The starting design was an 84-residue minibinder of three helices, set against a helical face of a ferritin/DPS domain-containing protein from an unclassified Bacterioplanoides.

Target sequence: MFIATQSTTSEKRSQKLISLLKTVADNERQTHKLYTDFLQSSHSISDDITDLCHTALHEDKSHFDEILACLKRLEATSHSQQAQKLFFTPEYPLTTENLLQHLRDIEAFSVKAYNEICNISMEYDYQVFDLSYRNMNENLAHLDFVSNLLNNLHAGERL

Starting binder: ERISRREVLRLFDEIMQALYFLRERYNASKNFRARYRLFKIRNALVHAFFRLVRRYFGDDSPDRPVVIKIYKRLFTGAEDFGAE

Here is the predicted structure of the unmutated complex.
């Protein structure tokens, strides 16, 4: 006979939250790198776009740090550095358009993942809910910003 | 000190009006910096409300179901700002 420890509803919820939090932490790390790469590939981009990119990468770093602190409280932070592999690993230099497309896709994915975290945590863990709701809203602003940059690029405008 | 359910609902209504006003300003703007600033103001407003609710209706509060209902209403409205 083997003895399987049956998870409670609360423990099952906690494990799902930890998994999702690790996913969004990796997403925030990836967007931080992509915004940095976009700035380093600089051409004649406006001061407004440059400033907003710096704001976004700073916010993504802050999101990452907040999630790691949250995972440490949930007793899963020991795996944060090894937990998630890069989902988007370019094998060669990206064009400006490809960089912005990756940024848009990851920001959109993060918004959806944070929304799921909010749904799970709303009546279970206030600290996780509050963190995820704030970060989701900031990443919505990032998504709007990057989507508009892509629209301008597709309309033939310089950035 | 605790605040009444009526006061929490009053504050919630005021916040929803402010969020509606910010959304109208956001939809009218095409400037990247202005739109981003409006998102930041929205986030700060919602966060301030959550801190107030948590301060007066802590995790052990008997009014917690009211607080959860308010969170759900604010949560369901978050996707409208800047979506599409």
């Amino acid at each position: 006979m083997f003895i399987a420890t049956q998870s409670t509803t609360s423990e099952k919820r906690s494990q799902k939250l930890i998994s999702l939090l690790k996913t969004v932490a990796d997403n925030e790390r990836q967007t931080h790198k992509l915004y940095t790469d976009f700035l380093q590939s600089s051409h004649s981009i406006s001061d407004d776009i440059t400033d907003l990119c710096h704001t976004a990468l700073h916010e993504d770093k802050s999101h990452f740090d907040e999630i790691l602190a949250c995972l440490k409280r949930l007793e899963a932070t020991s795996h944060s550095q090894q937990a998630q592999k890069l989902f988007f690993t370019p094998e060669y230099p990206l064009t400006t358009e490809n960089l912005l497309q990756h940024l848009r896709d990851i920001e959109a994915f993060s918004v959806k993942a944070y929304n799921e975290i909010c749904n799970i945590s709303m009546e279970y863990d206030y600290q996780v809910f509050d963190l995820s709701y704030r970060n989701m809203n900031e990443n919505l602003a990032h998504l709007d910003f990057v989507s508009n940059l892509l629209n301008n690029l597709h309309a033939g405008e310089r950035l | 000190e605790r605040i009444s359910r009526r006061e929490v609902l009053r504050l919630f209504d005021e916040i929803m009006q402010a969020l509606y006003f910010l959304r109208e300003r956001y939809n009218a703007s095409k400037n990247f910096r202005a739109r981003y600033r409006l998102f930041k103001i929205r986030n700060a407003l919602v966060h301030a409300f959550f801190r107030l609710v948590r301060r007066y209706f802590g995790d052990d509060s008997p009014d917690r179901p009211v607080v959860i209902k308010i969170y759900k209403r604010l949560f369901t409205g978050a996707e409208d700002f800047g979506a599409e």

Every structure and outcome described here was computed, with no affinity measurement behind it.

The binder's second helix supplied most of the interface. Its Phe32, Tyr36, Phe39 and Phe50 lay along a largely nonpolar strip, while Arg33 paired with the target's Asp48 and Asp51, and Lys40 with the target's Glu59 and Glu138. The third helix, through Ile68, Tyr71 and Phe75, covered a patch around target Met122, Phe129 and Tyr133.

## Round 1: D63F

Predicted affinity increased with D63F, and this variant became the current lead. Neither aspartate nor phenylalanine at this third-helix position held a lasting contact with the target, so the benefit was probably indirect. Among the changes elsewhere, binder Asn43 gained a hydrogen bond to the backbone of target Asn137, binder Tyr71 gained one to target Asn115, and binder Lys72 lost its salt bridge with target Glu123.

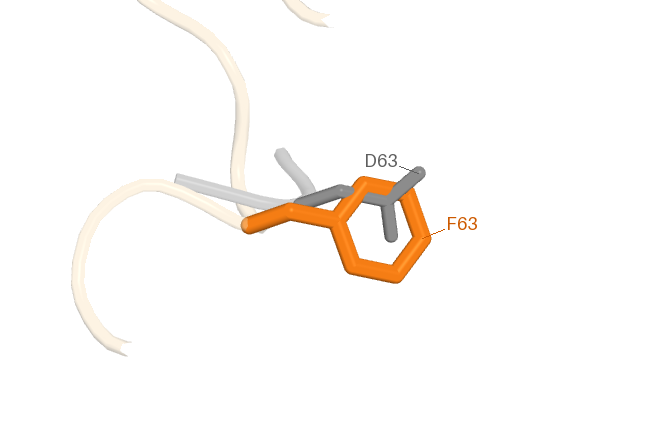
D63F, with the old binder overlaid on the new pose, the old side chain gray and the new one orange; target residues, otherwise blue, are too distant to appear. These views use one predicted model apiece and draw its polar contacts as dashes; only those that persist from model to model count as bonds in the text.

## Round 2: N43I/Y71W

The double mutant N43I/Y71W was predicted to bind far worse and was discarded. In the current lead, Asn43 on the second helix bonded to target Asn137, while Tyr71 bonded to target Asn115 and nestled against Cys118, Met122, Phe129 and Tyr133. An isoleucine side chain cannot form hydrogen bonds, and tryptophan may have been too bulky. The mutant could not be placed reliably, however, and neither mutation could be singled out.

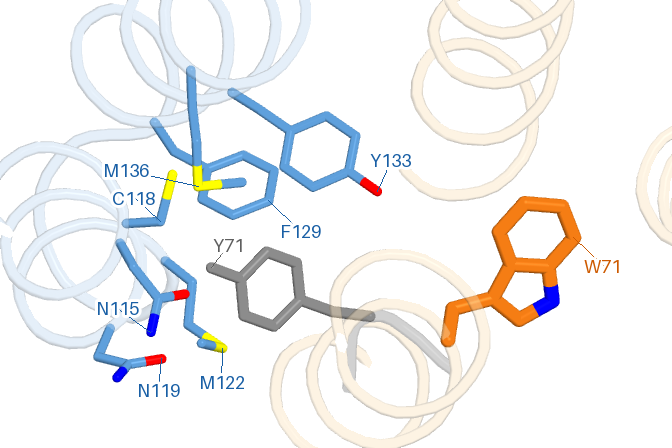
Y71W with target Asn115, Cys118, Met122, Phe129 and Tyr133.

## Round 3: R42V/I68V

With R42V/I68V, predicted binding was much weaker, and the current lead stood. Arg42 on the second helix had donated a hydrogen bond to target Asn137, and Ile68 had rested against target Met122 and Glu123. Valine shortened both side chains, but no dependable model of the complex emerged to show which change mattered.

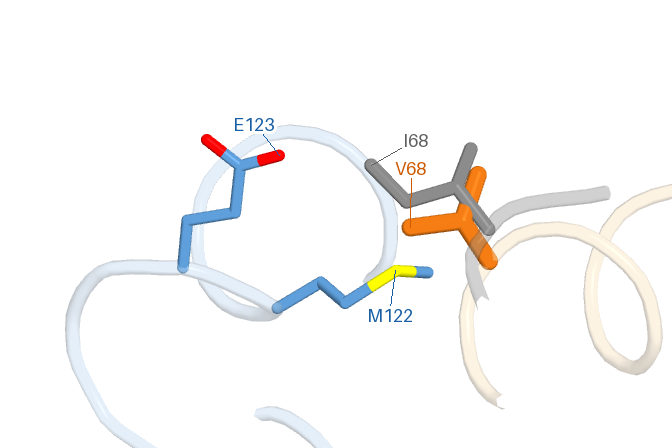
I68V beside target Met122 and Glu123.

## Round 4: R51I

The predicted effect of R51I was negative, and it was dropped. Arg51, on the second helix, only grazed target Asp130, and isoleucine made no persistent contact. Losing a positive charge near that carboxylate may have mattered, although so faint a contact explains little.

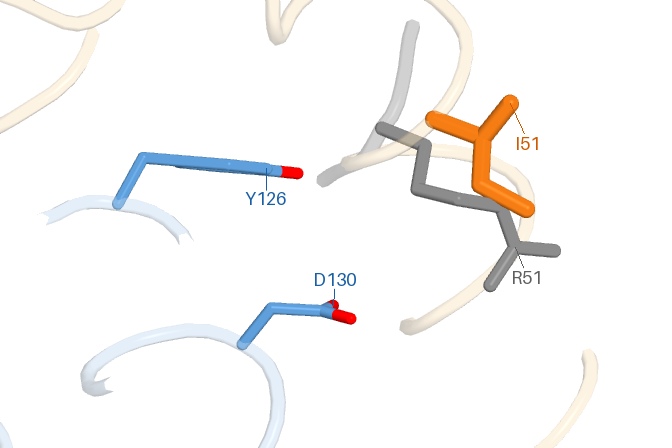
R51I near target Tyr126 and Asp130.

## Round 5: I68V

On its own, I68V increased predicted affinity greatly and joined D63F in the current lead. Valine touched the same target residues as isoleucine, Met122 and Glu123, so the contacts did not account for the gain; perhaps the smaller side chain let the third helix settle more comfortably. The result also pointed to R42V as the damaging mutation in round 3.

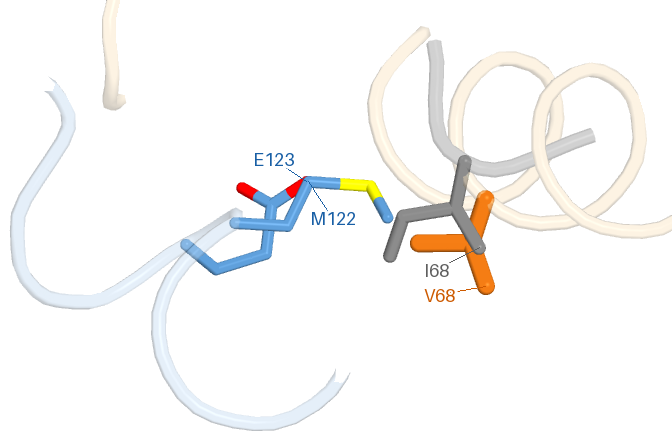
I68V with target Met122 and Glu123.

## Round 6: F75L

The modelled interface deteriorated sharply with F75L, which was rejected. Phe75 on the third helix now spanned target Val111, Asn115 and Met136, whereas leucine reached only Met136. Hydrophobic character alone was apparently insufficient, and the breadth of the ring seemed necessary to cover this patch.

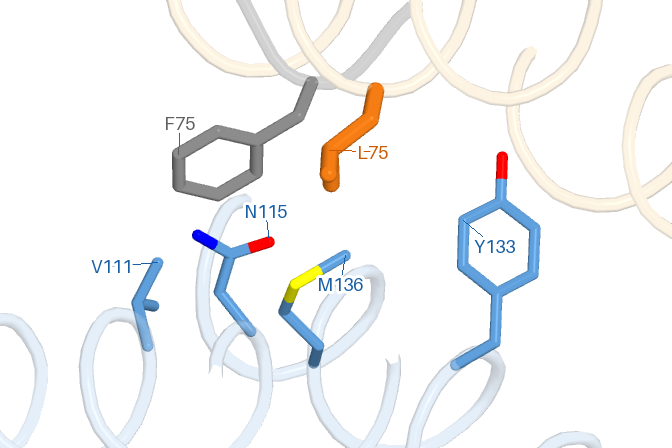
F75L among target Val111, Asn115, Tyr133 and Met136.

## Round 7: S29A/F32Y

The S29A/F32Y variant was predicted to bind better, and both mutations were kept. Binder position 29, in a loop, formed no stable target contact in either form. On the second helix, Tyr32 preserved the ring's packing against target Ile49, Phe145, Asn148 and Leu149, and turned a packing contact with Asn152 into a hydrogen bond. Binder Tyr36 also gained a hydrogen bond to target His142. Tyrosine plausibly suits a nonpolar site with a polar rim, but a contribution from S29A could not be excluded.

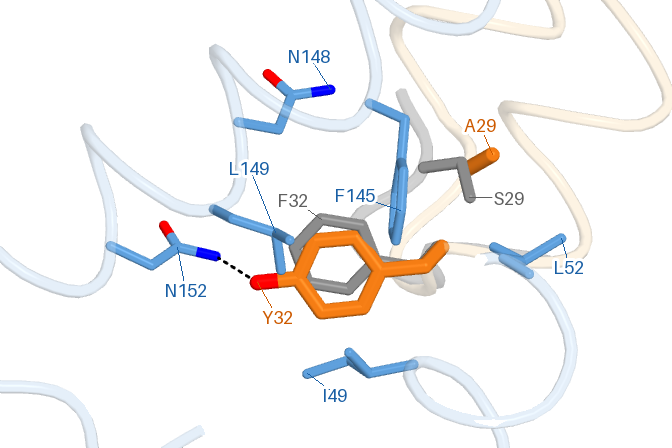
S29A/F32Y with target Ile49, Phe145, Asn148, Leu149 and Asn152.

## Round 8: A78S

Predicted affinity decreased with A78S, so alanine stayed. Ala78 on the third helix had brushed target Asn137 and Leu140, while the more polar serine held no regular contact. Binder Tyr26 lost a hydrogen bond to target Asn148, though binder Arg35 gained a salt bridge with target Asp144. These mixed changes left the cause unclear.

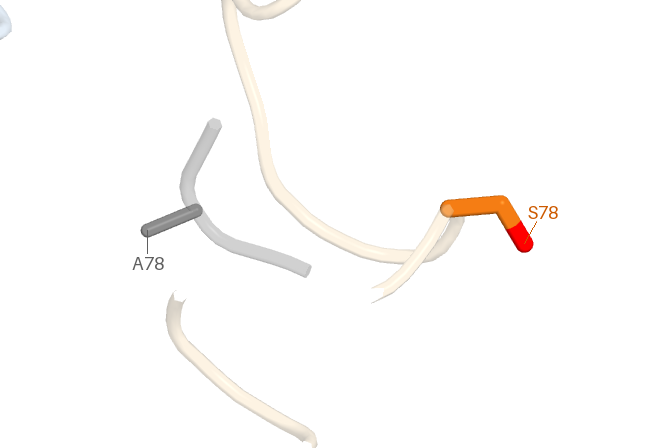
A78S, with the old binder overlaid on the new pose and no target residue near enough to draw.

## Round 9: Y32F/F39M

Y32F/F39M had a strongly negative predicted effect and was set aside. Phe32 kept its packing but lacked the hydroxyl that bonded to target Asn152. Two turns along the helix, Met39 still met target Leu140 and Ala141 but lost the ring's contact with Asp144. Either loss, or both, could have been responsible.

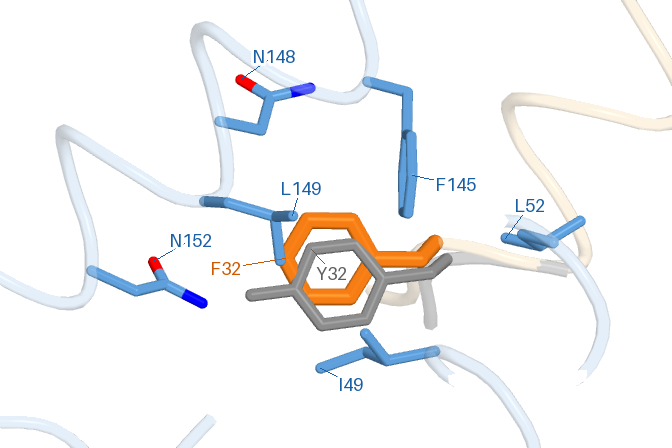
Y32F with target Ile49, Phe145, Asn148, Leu149 and Asn152.

## Round 10: R33M

Predicted binding was weaker with R33M, and arginine was retained. Methionine exchanged the salt bridges to target Asp48 and Asp51 for packing against Leu52. Binder Asn31 picked up a hydrogen bond to target Asp48, but binder Tyr26 and Tyr36 lost theirs to target Asn148 and His142, respectively. A nonpolar contact appeared to be poor compensation for charge pairing at this acidic site.

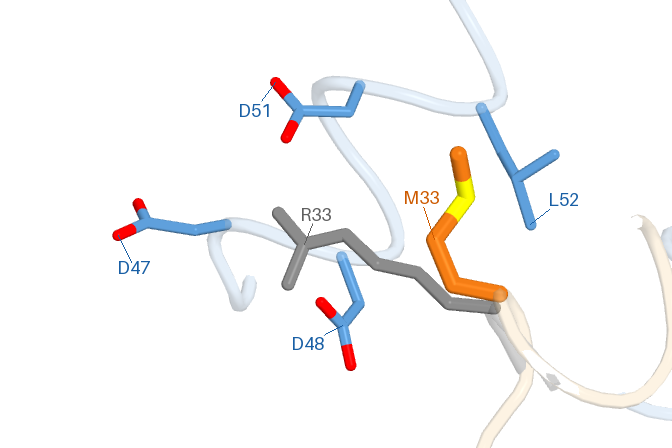
R33M with target Asp47, Asp48, Asp51 and Leu52.

## Round 11: R51N

R51N decreased predicted affinity steeply and was not adopted. Binder Arg51 now lay near target Arg134, a potentially repulsive pairing, while asparagine only skimmed target Tyr126 and Asp130. The contacts did not explain so large a loss. Since isoleucine had also fared worse, arginine's length or its attraction to target Asp130 may have outweighed the repulsion.

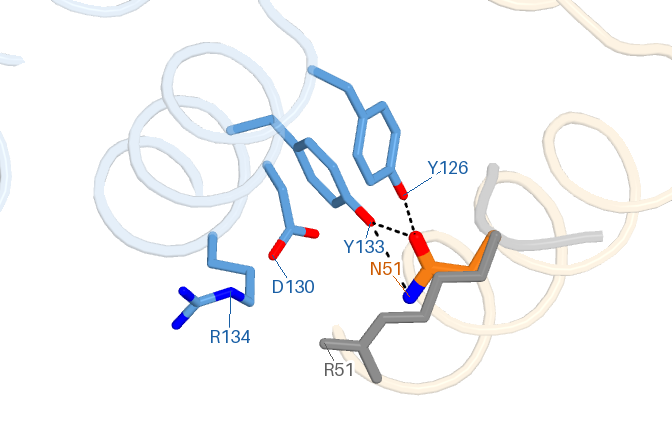
R51N with target Tyr126, Asp130, Tyr133 and Arg134.

## Round 12: G58Q

The modelled interface improved with G58Q, which entered the current lead. Neither residue, at the end of the second helix, engaged the target consistently, but the backbone of binder Ala83 gained a hydrogen bond to target Asp144. Glutamine favors helices more than glycine does, so it may have acted by steadying the binder.

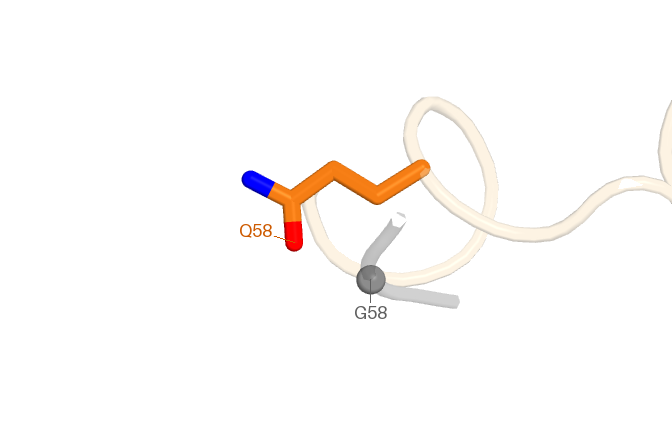
G58Q, with no target residue close enough to show.

## Round 13: L74I

The L74I mutant was predicted to bind worse and went no further. Both isomers made only glancing contact with target Tyr133, but the bond from binder Ala83 to target Asp144 disappeared. Isoleucine branches close to the backbone and may have disturbed the third helix.

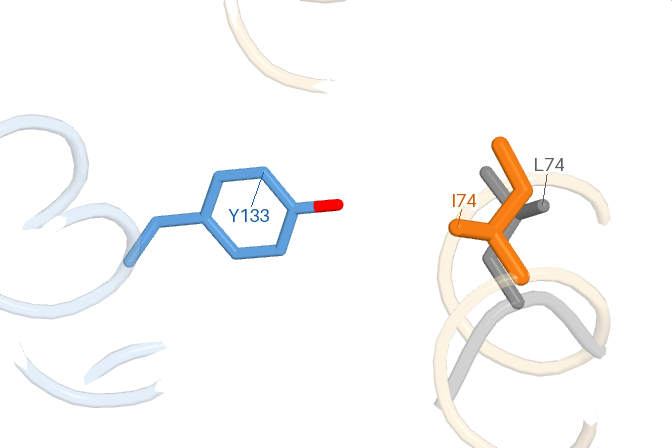
L74I beside target Tyr133.

## Round 14: Y32F/Y71M

Predicted binding became far weaker with Y32F/Y71M, and both tyrosines were kept. Their hydrogen bonds to target Asn152 and Asn115 vanished, and the binder shifted. Phe32 left target Ile49 and Leu149 for Leu52, while Met71 left target Cys118 and Tyr133 for Tyr126. New contacts, including a salt bridge from binder Arg35 to target Asp144, evidently did not compensate. The tyrosines may hold opposite ends of the interface in register, though their separate shares remained unknown.

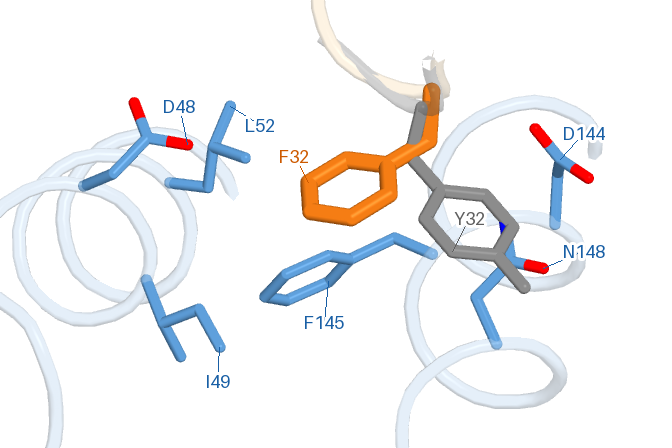
Y32F, with the old binder overlaid on the new pose, among target Ile49, Leu52, Phe145 and Asn148.

## Round 15: F39M

Alone, F39M had a negative predicted effect, leaving the current lead unchanged. Methionine again touched target Leu140 and Ala141 but missed Asp144, which also lost its bond to binder Ala83. A flat ring probably covered this surface better than a flexible chain. The loss was milder than in round 9, suggesting that Y32F had added to the damage there, although that design also lacked G58Q.

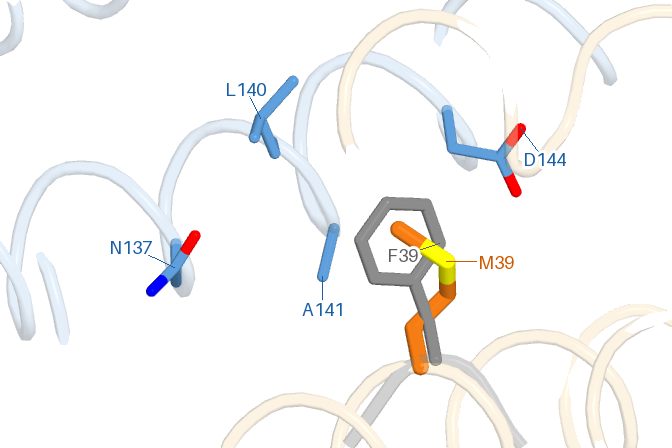
F39M with target Asn137, Leu140, Ala141 and Asp144.

## The final design

The best design carried S29A/F32Y/G58Q/D63F/I68V. It was predicted to bind far better than the start, with a confidently modelled interface.

Final binder: ERISRREVLRLFDEIMQALYFLRERYNAAKNYRARYRLFKIRNALVHAFFRLVRRYFQDDSPFRPVVVKIYKRLFTGAEDFGAE

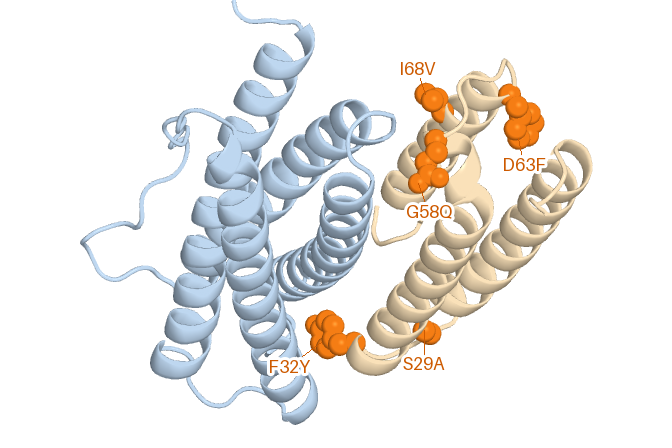
The final complex, with the target pale blue, the binder pale orange and the side chains that differ from the start as orange spheres.

For this target, the predictions favor a helix that lays aromatic rings along the nonpolar strip: binder Tyr32 near target Phe145 and Asn152, Tyr36 near target Leu52 and His142, Phe39 over target Leu140 and Ala141, and Phe50 against target Phe129 and Tyr133. Alongside them, binder positions 33 and 40 should be positive, to meet the target's carboxylates, and positions 42, 43 and 47 should offer hydrogen bonds to target Asn137. On the third helix, the preferred residues are a compact valine at 68 against target Met122, a tyrosine at 71 bonding to target Asn115, and a phenylalanine at 75 reaching target Val111 and Met136.

The predictions disfavor replacing interface rings with leucine or methionine, and removing the binder's arginines at 33, 51 and probably 42. They also favor keeping binder Leu74 and Ala78 and adopting Gln58 and Phe63, so positions with little or no direct contact deserve attention too.